# Mutating a minibinder against a Pedobacter DUF6908 domain-containing protein

Target sequence: MRILSPDSTQIFCNLIERMQDKQHLKIENEPFIALSIEKTAQDIALTGYGNASVYSLAHYYTLNGDLMSDPEMTFIVIHKNEALNISDGTIILPRSFQQSDMGIYEESIIFHLPQGMEVSKNMQAEHTEFAEVWLNNIKDQGFLKRV

Starting binder: MSRRERRREEFKELLKIIESSDDPREGLRKNRDFLLSKFDLSDEQREQVKNFFSEKLKEVEEKIGKLSKDEAYKYLKYIARFLFLVASRLKAKQ

Predicted complex (target, then binder):
Amino acid sequence: MRILSPDSTQIFCNLIERMQDKQHLKIENEPFIALSIEKTAQDIALTGYGNASVYSLAHYYTLNGDLMSDPEMTFIVIHKNEALNISDGTIILPRSFQQSDMGIYEESIIFHLPQGMEVSKNMQAEHTEFAEVWLNNIKDQGFLKRV
Amino acid sequence: MSRRERRREEFKELLKIIESSDDPREGLRKNRDFLLSKFDLSDEQREQVKNFFSEKLKEVEEKIGKLSKDEAYKYLKYIARFLFLVASRLKAKQ
């Protein structure tokens, strides 16, 4: 599995920190489409990784009253696992990609109860490569500026 | 060379084409043309890519007047990666 780079992990963690105690945050940054981040799951015990949460990151638009993803990705976020050798203690794994108007929905990591994961290695690597570009673009467009 | 390595080299080629363009609109049109030439898509899939590209072009046009040239090219590189991913998924489902 490919994790986010340290730079992309910092970008994502800054977005999470900005949520504070909220489960959802919409960040406006004209002229760009607003960025939505949501904590969609928590307390997922993953063997070998520890306790994980899932976050979604998306740009949405509305089509005839329906909320459309353009795109949406979800991420597994794992904090301070002793089996992990990371200085900041956070690992982020992209796990899904959706583009609603193209009919694309992909899960590169699928959870299997009670605590397992099924990984599509090549797809997951491609999801990580795109997330790196997307998160860097989010930073360059000024979404991380304090409002 | 693996399929993923080949795709990565193809994307690097696309980035060079975009970076050599004189303006952002030309770069975006070259992106479309590259994707349509590189992936052997059905007529329906080609129309889906063209429509998706057209919507992204409108988005770029609305924002270009508010961006510096450097900012516009950074946005184009993101759009190029996005469109490349989408096109590669349509081909894989043939």

All structures and binding effects described here are computed estimates, untested by experiment.

## Step 1: F82N, R89K

With F82N and R89K in binder helix 4, the design ranked far worse than the start. Phe82 had rested against the target's Pro71, Phe97, Gln99 and Phe130, while Arg89 formed salt bridges with target Glu106 and Glu126. The variant could not be placed reliably. Lysine kept the charge, but a small polar asparagine probably suited that largely nonpolar patch poorly.

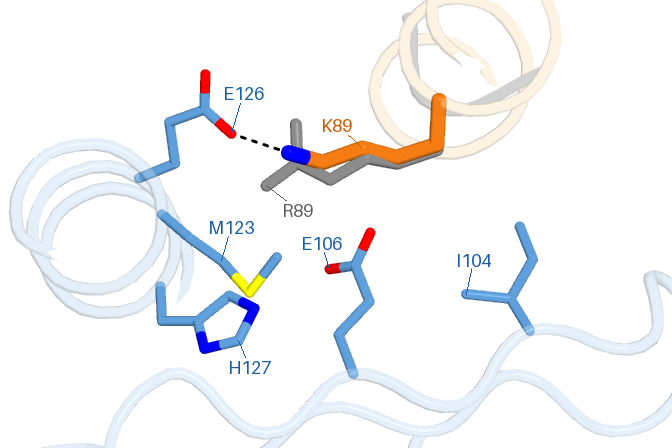
R89K near target Glu106 and Glu126, with the old side chain gray, the new one orange and target residues blue. Only one of the repeated predictions is pictured each time, with dashes for its possible hydrogen bonds; the text goes by what most predictions agree on, which may be fewer bonds.

## Step 2: Y78M, L90R

Y78M with L90R, also in helix 4, underperformed the start in silico by a wide margin. Tyr78 had lain against the target's Phe130, Val133, Trp134 and Asn137, and Leu90 against its Met102. No dependable binding mode emerged. Losing the ring or putting a charge beside the methionine could have been responsible.

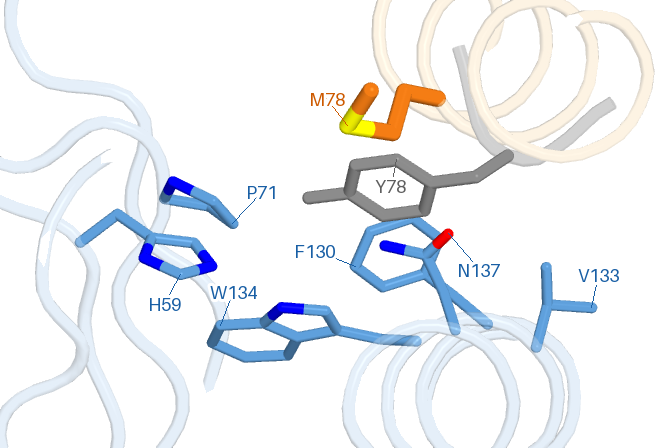
Y78M, laid onto the earlier pose, near target Phe130, Val133 and Trp134.

## Step 3: F82N, V86W, R89N

Predicted affinity was much lower with F82N, V86W and R89N, and the binder's placement was uncertain. The mutations removed the Phe82 ring and the Arg89 charge. They also put a bulky indole where Val86 had met target Met102 and Ile104, possibly crowding the site.

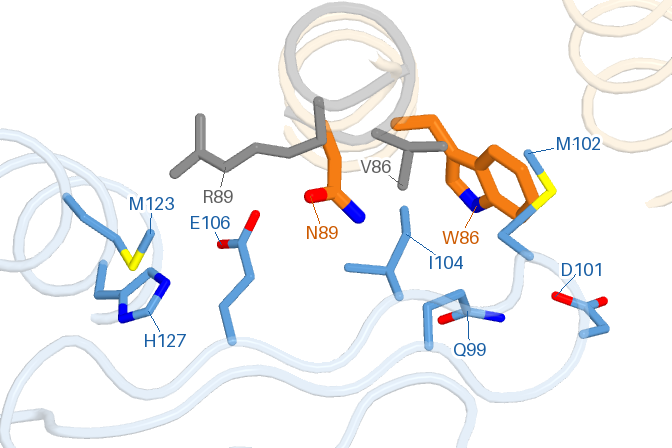
R89N and V86W, laid onto the earlier pose, near target Met102, Ile104 and Glu106.

## Step 4: K63I, Y78F

K63I and Y78F ranked far better than the start, and this design became the current lead. In helix 3, Ile63 kept the lysine's contacts with target Pro31 and Phe32 and added Ile33, plausibly a better match for this nonpolar loop. Phe78 stayed against target Phe130, Trp134 and Asn137 but left Val133, and binder Ser88 gained a hydrogen bond to target Glu126. Both mutations removed a polar group, and their contributions could not be separated.

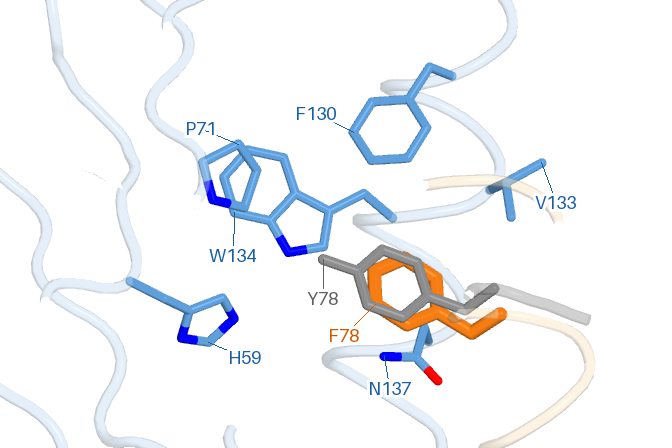
Y78F beside target Phe130, Val133, Trp134 and Asn137.

## Step 5: F82V, R89F

The F82V, R89F variant was greatly inferior to the current lead by the score. It had no trustworthy modeled position. Valine was probably too short to cover the Phe82 site, and phenylalanine at 89 could not form salt bridges with the target's glutamates.

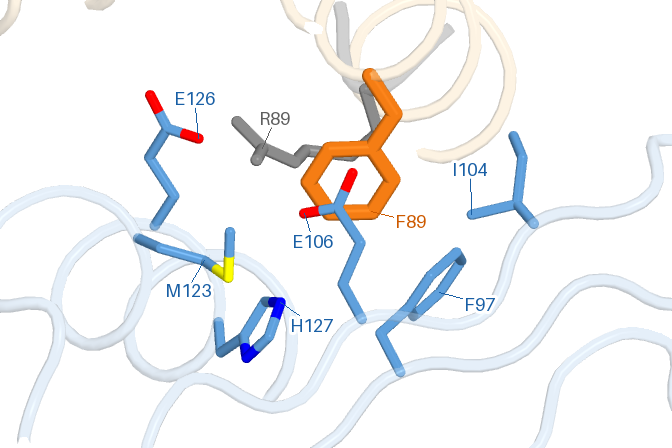
R89F near target Glu106, Met123 and Glu126.

## Step 6: R8E, I63V, L85G

Combining R8E, I63V and L85G decreased predicted affinity sharply. In helix 1, Glu8 turned a salt bridge with target Glu129 into a meeting of like charges, although it also ended the repulsion from target Arg2. The shorter Val63 no longer reached target Ile33. Gly85 gave up leucine's packing on target Phe97 and Phe130, and glycine tends to destabilize helices. Any of these could have contributed.

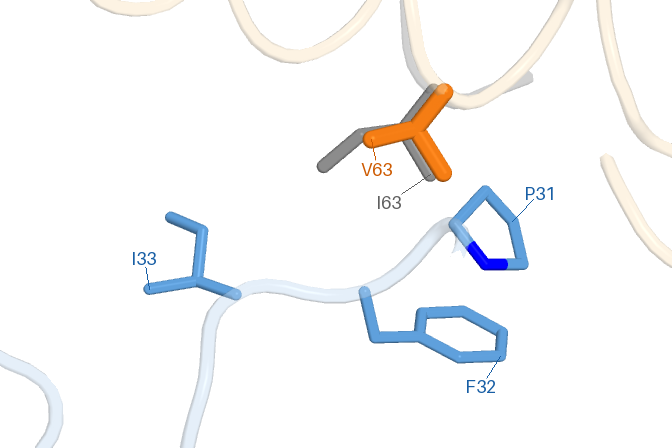
I63V beside target Pro31, Phe32 and Ile33.

## Step 7: E55R

E55R alone outperformed the current lead in silico and was carried forward. Glu55, in helix 3, had made no lasting contact with the target. Arg55 lay against target Tyr61 and formed salt bridges with Asp70 and Asp101. Replacing a negative charge with a long, positive side chain beside these acids likely explains the gain, which came even though binder Ile63 slipped away from target Ile33.

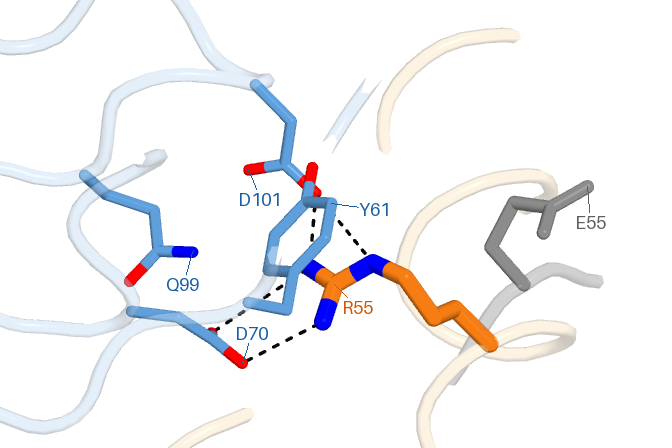
E55R near target Tyr61, Asp70 and Asp101.

## Step 8: L85F

L85F left predicted affinity essentially unchanged and was not kept. Phe85 retained leucine's contacts with target Phe97 and Phe130 and also reached Glu126 and His127, while binder Ser88 lost its hydrogen bond to Glu126. The site apparently accepted either hydrophobic residue, with no net benefit from the wider contact.

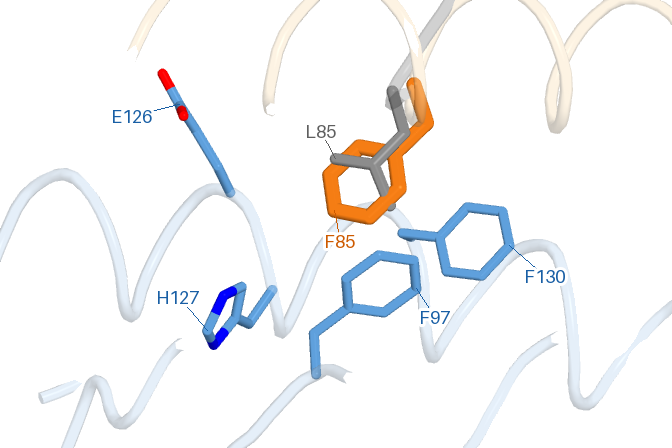
L85F among target Phe97, Glu126, His127 and Phe130.

## Step 9: L67S, R89H

The design carrying L67S and R89H ranked worse than the current lead. Leu67, in the loop before helix 4, had packed against target Phe32, whereas serine only grazed Pro31. His89 touched target Ile104 and hydrogen-bonded to Glu106, but both of arginine's salt bridges were gone. Shorter and mostly neutral, histidine seemed a weak substitute, though the loop mutation may have shared the cost.

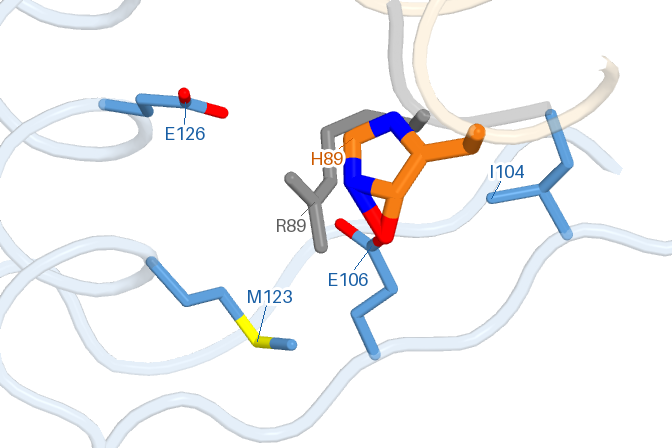
R89H near target Ile104, Glu106 and Glu126.

## Step 10: L67F, F82R, V86Q

L67F, F82R and V86Q together gave a much lower predicted affinity. The binder shifted on the target, and Phe67 met Val133 and Asn137, away from leucine's partner Phe32. Arg82 left target Pro71 and Phe130 and paired with Glu106 and Glu126. Gln86 exchanged packing on target Met102 for contact with Ile104 and a hydrogen bond to the Gly103 backbone. The new polar interactions apparently did not repay the disrupted hydrophobic packing.

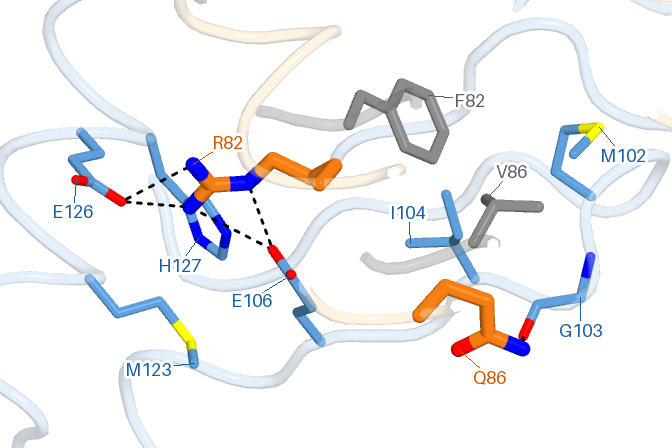
F82R and V86Q, with the old binder laid onto the new pose, near target Gly103, Ile104, Glu106 and Glu126.

## Step 11: F82M

On its own, F82M was inferior to the current lead by the score. Met82 still touched target Asp70, Pro71 and Phe130 but lost Phe97 and Gln99. This isolated mutation suggested that hydrophobicity was not enough, and that the broad, rigid ring filled the site better than a flexible chain.

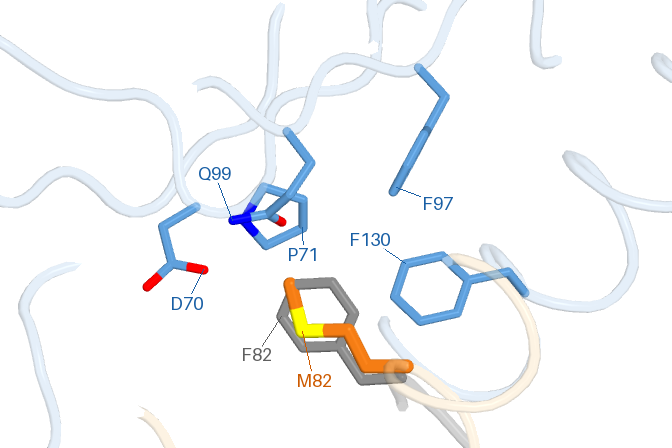
F82M among target Asp70, Pro71, Phe97, Gln99 and Phe130.

## Step 12: V49T, R55Y, R89L

Predicted affinity decreased steeply with V49T, R55Y and R89L. The binder had no convincing placement. Val49, in helix 3, had only brushed target Met102, so the likelier cause was the removal of the arginines that had paired with the target's Asp70, Asp101, Glu106 and Glu126.

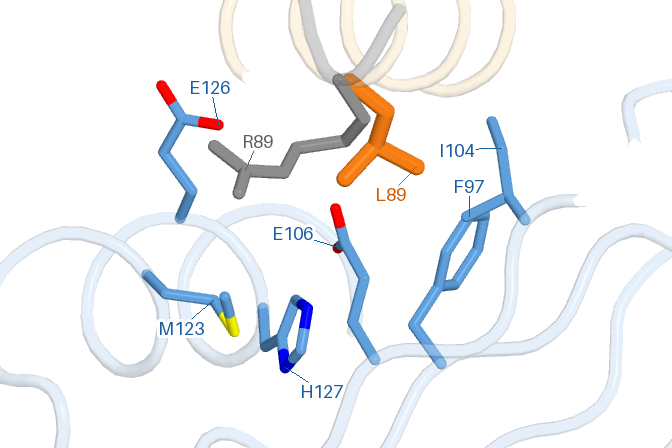
R89L, laid onto the earlier pose, near target Glu106, Met123 and Glu126.

## Step 13: R55L, K66T

R55L paired with K66T underperformed the current lead in silico. Leu55 made only glancing contact with target Asp101, losing the salt bridges and the packing on Tyr61. Thr66, in helix 3, lacked the lysine's contact with target Pro31. The result fitted a preference for positive charge at 55, although Thr66 may also have mattered.

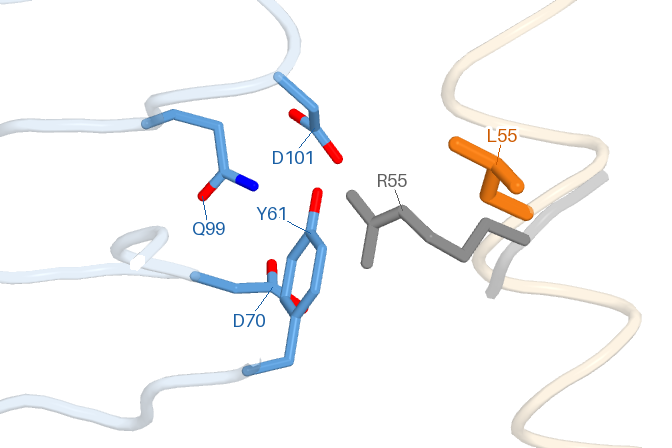
R55L near target Tyr61, Asp70 and Asp101.

## Step 14: K74G, V86I, S88M

Predicted affinity was higher with K74G, V86I and S88M, all in helix 4, and the variant became the current lead. Valine at 86 had by then packed only on target Met102, while the longer isoleucine also reached Phe97 and Gln99. Met88 replaced serine's hydrogen bond to target Glu126 with packing against that residue. Gly74 lost the lysine's contact with target Asp140 and merely skimmed Asn137. Fuller nonpolar packing was a plausible reason for the gain, but no mutation was tested alone.

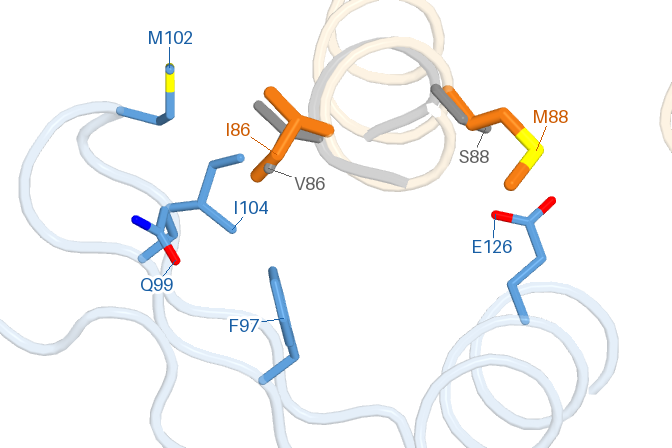
V86I and S88M near target Phe97, Gln99, Met102 and Glu126.

## Step 15: R81E

R81E ranked about level with the current lead and was not adopted. Glu81, in helix 4, kept arginine's contact with target Val133 but lost its salt bridge to Glu129. Meanwhile, binder Arg4 gained a salt bridge to target Glu126, which may have compensated.

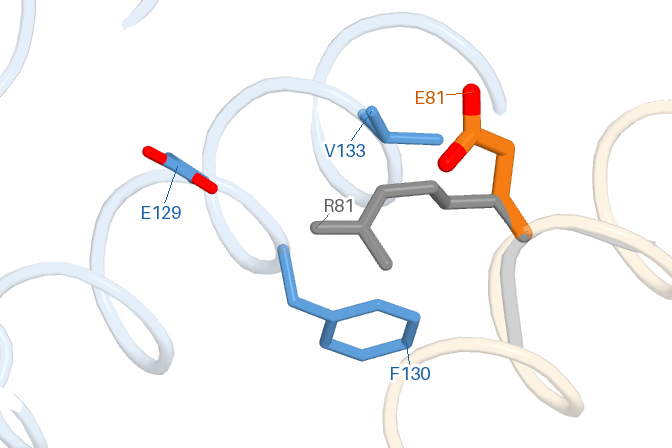
R81E beside target Glu129, Phe130 and Val133.

## The final design

The best design came from step 14 and carried E55R, K63I, K74G, Y78F, V86I and S88M. It ranked far better than the start, and its interface was predicted with confidence.

Final binder: MSRRERRREEFKELLKIIESSDDPREGLRKNRDFLLSKFDLSDEQREQVKNFFSRKLKEVEEIIGKLSKDEAYGYLKFIARFLFLIAMRLKAKQ

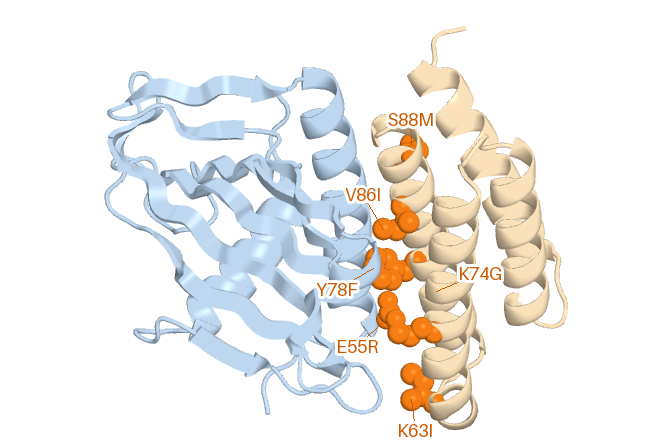
The final complex, with the target pale blue, the binder pale orange and side chains that differ from the start as orange spheres.

## What the predictions favor for this target

The predictions favored a hydrophobic face on binder helix 4. Phe82, against target Pro71 and Phe130, had the clearest support, since every design replacing it ranked worse, including the one with methionine alone. Phe78 lay against target Phe130 and Trp134, and Ile86 against Phe97 and Met102, though both arrived with other mutations. Position 85 accepted leucine or phenylalanine. Nearby, binder Ile63 and Leu67 covered the target's loop around Pro31 and Phe32.

Around this core, the models preferred long, positive side chains facing the target's acids. Arg55, paired with target Asp70 and Asp101, was the only gain traced to a single mutation. Arg89, paired with target Glu106 and Glu126, also appeared worth keeping: every design without it ranked worse, but each carried other mutations. Not every salt bridge mattered equally, as the charge at 81 could be reversed with little predicted effect.

The predictions argued against small or polar residues in the hydrophobic core, against removing the charge at 55 or 89, and against assuming that added contacts mean tighter binding.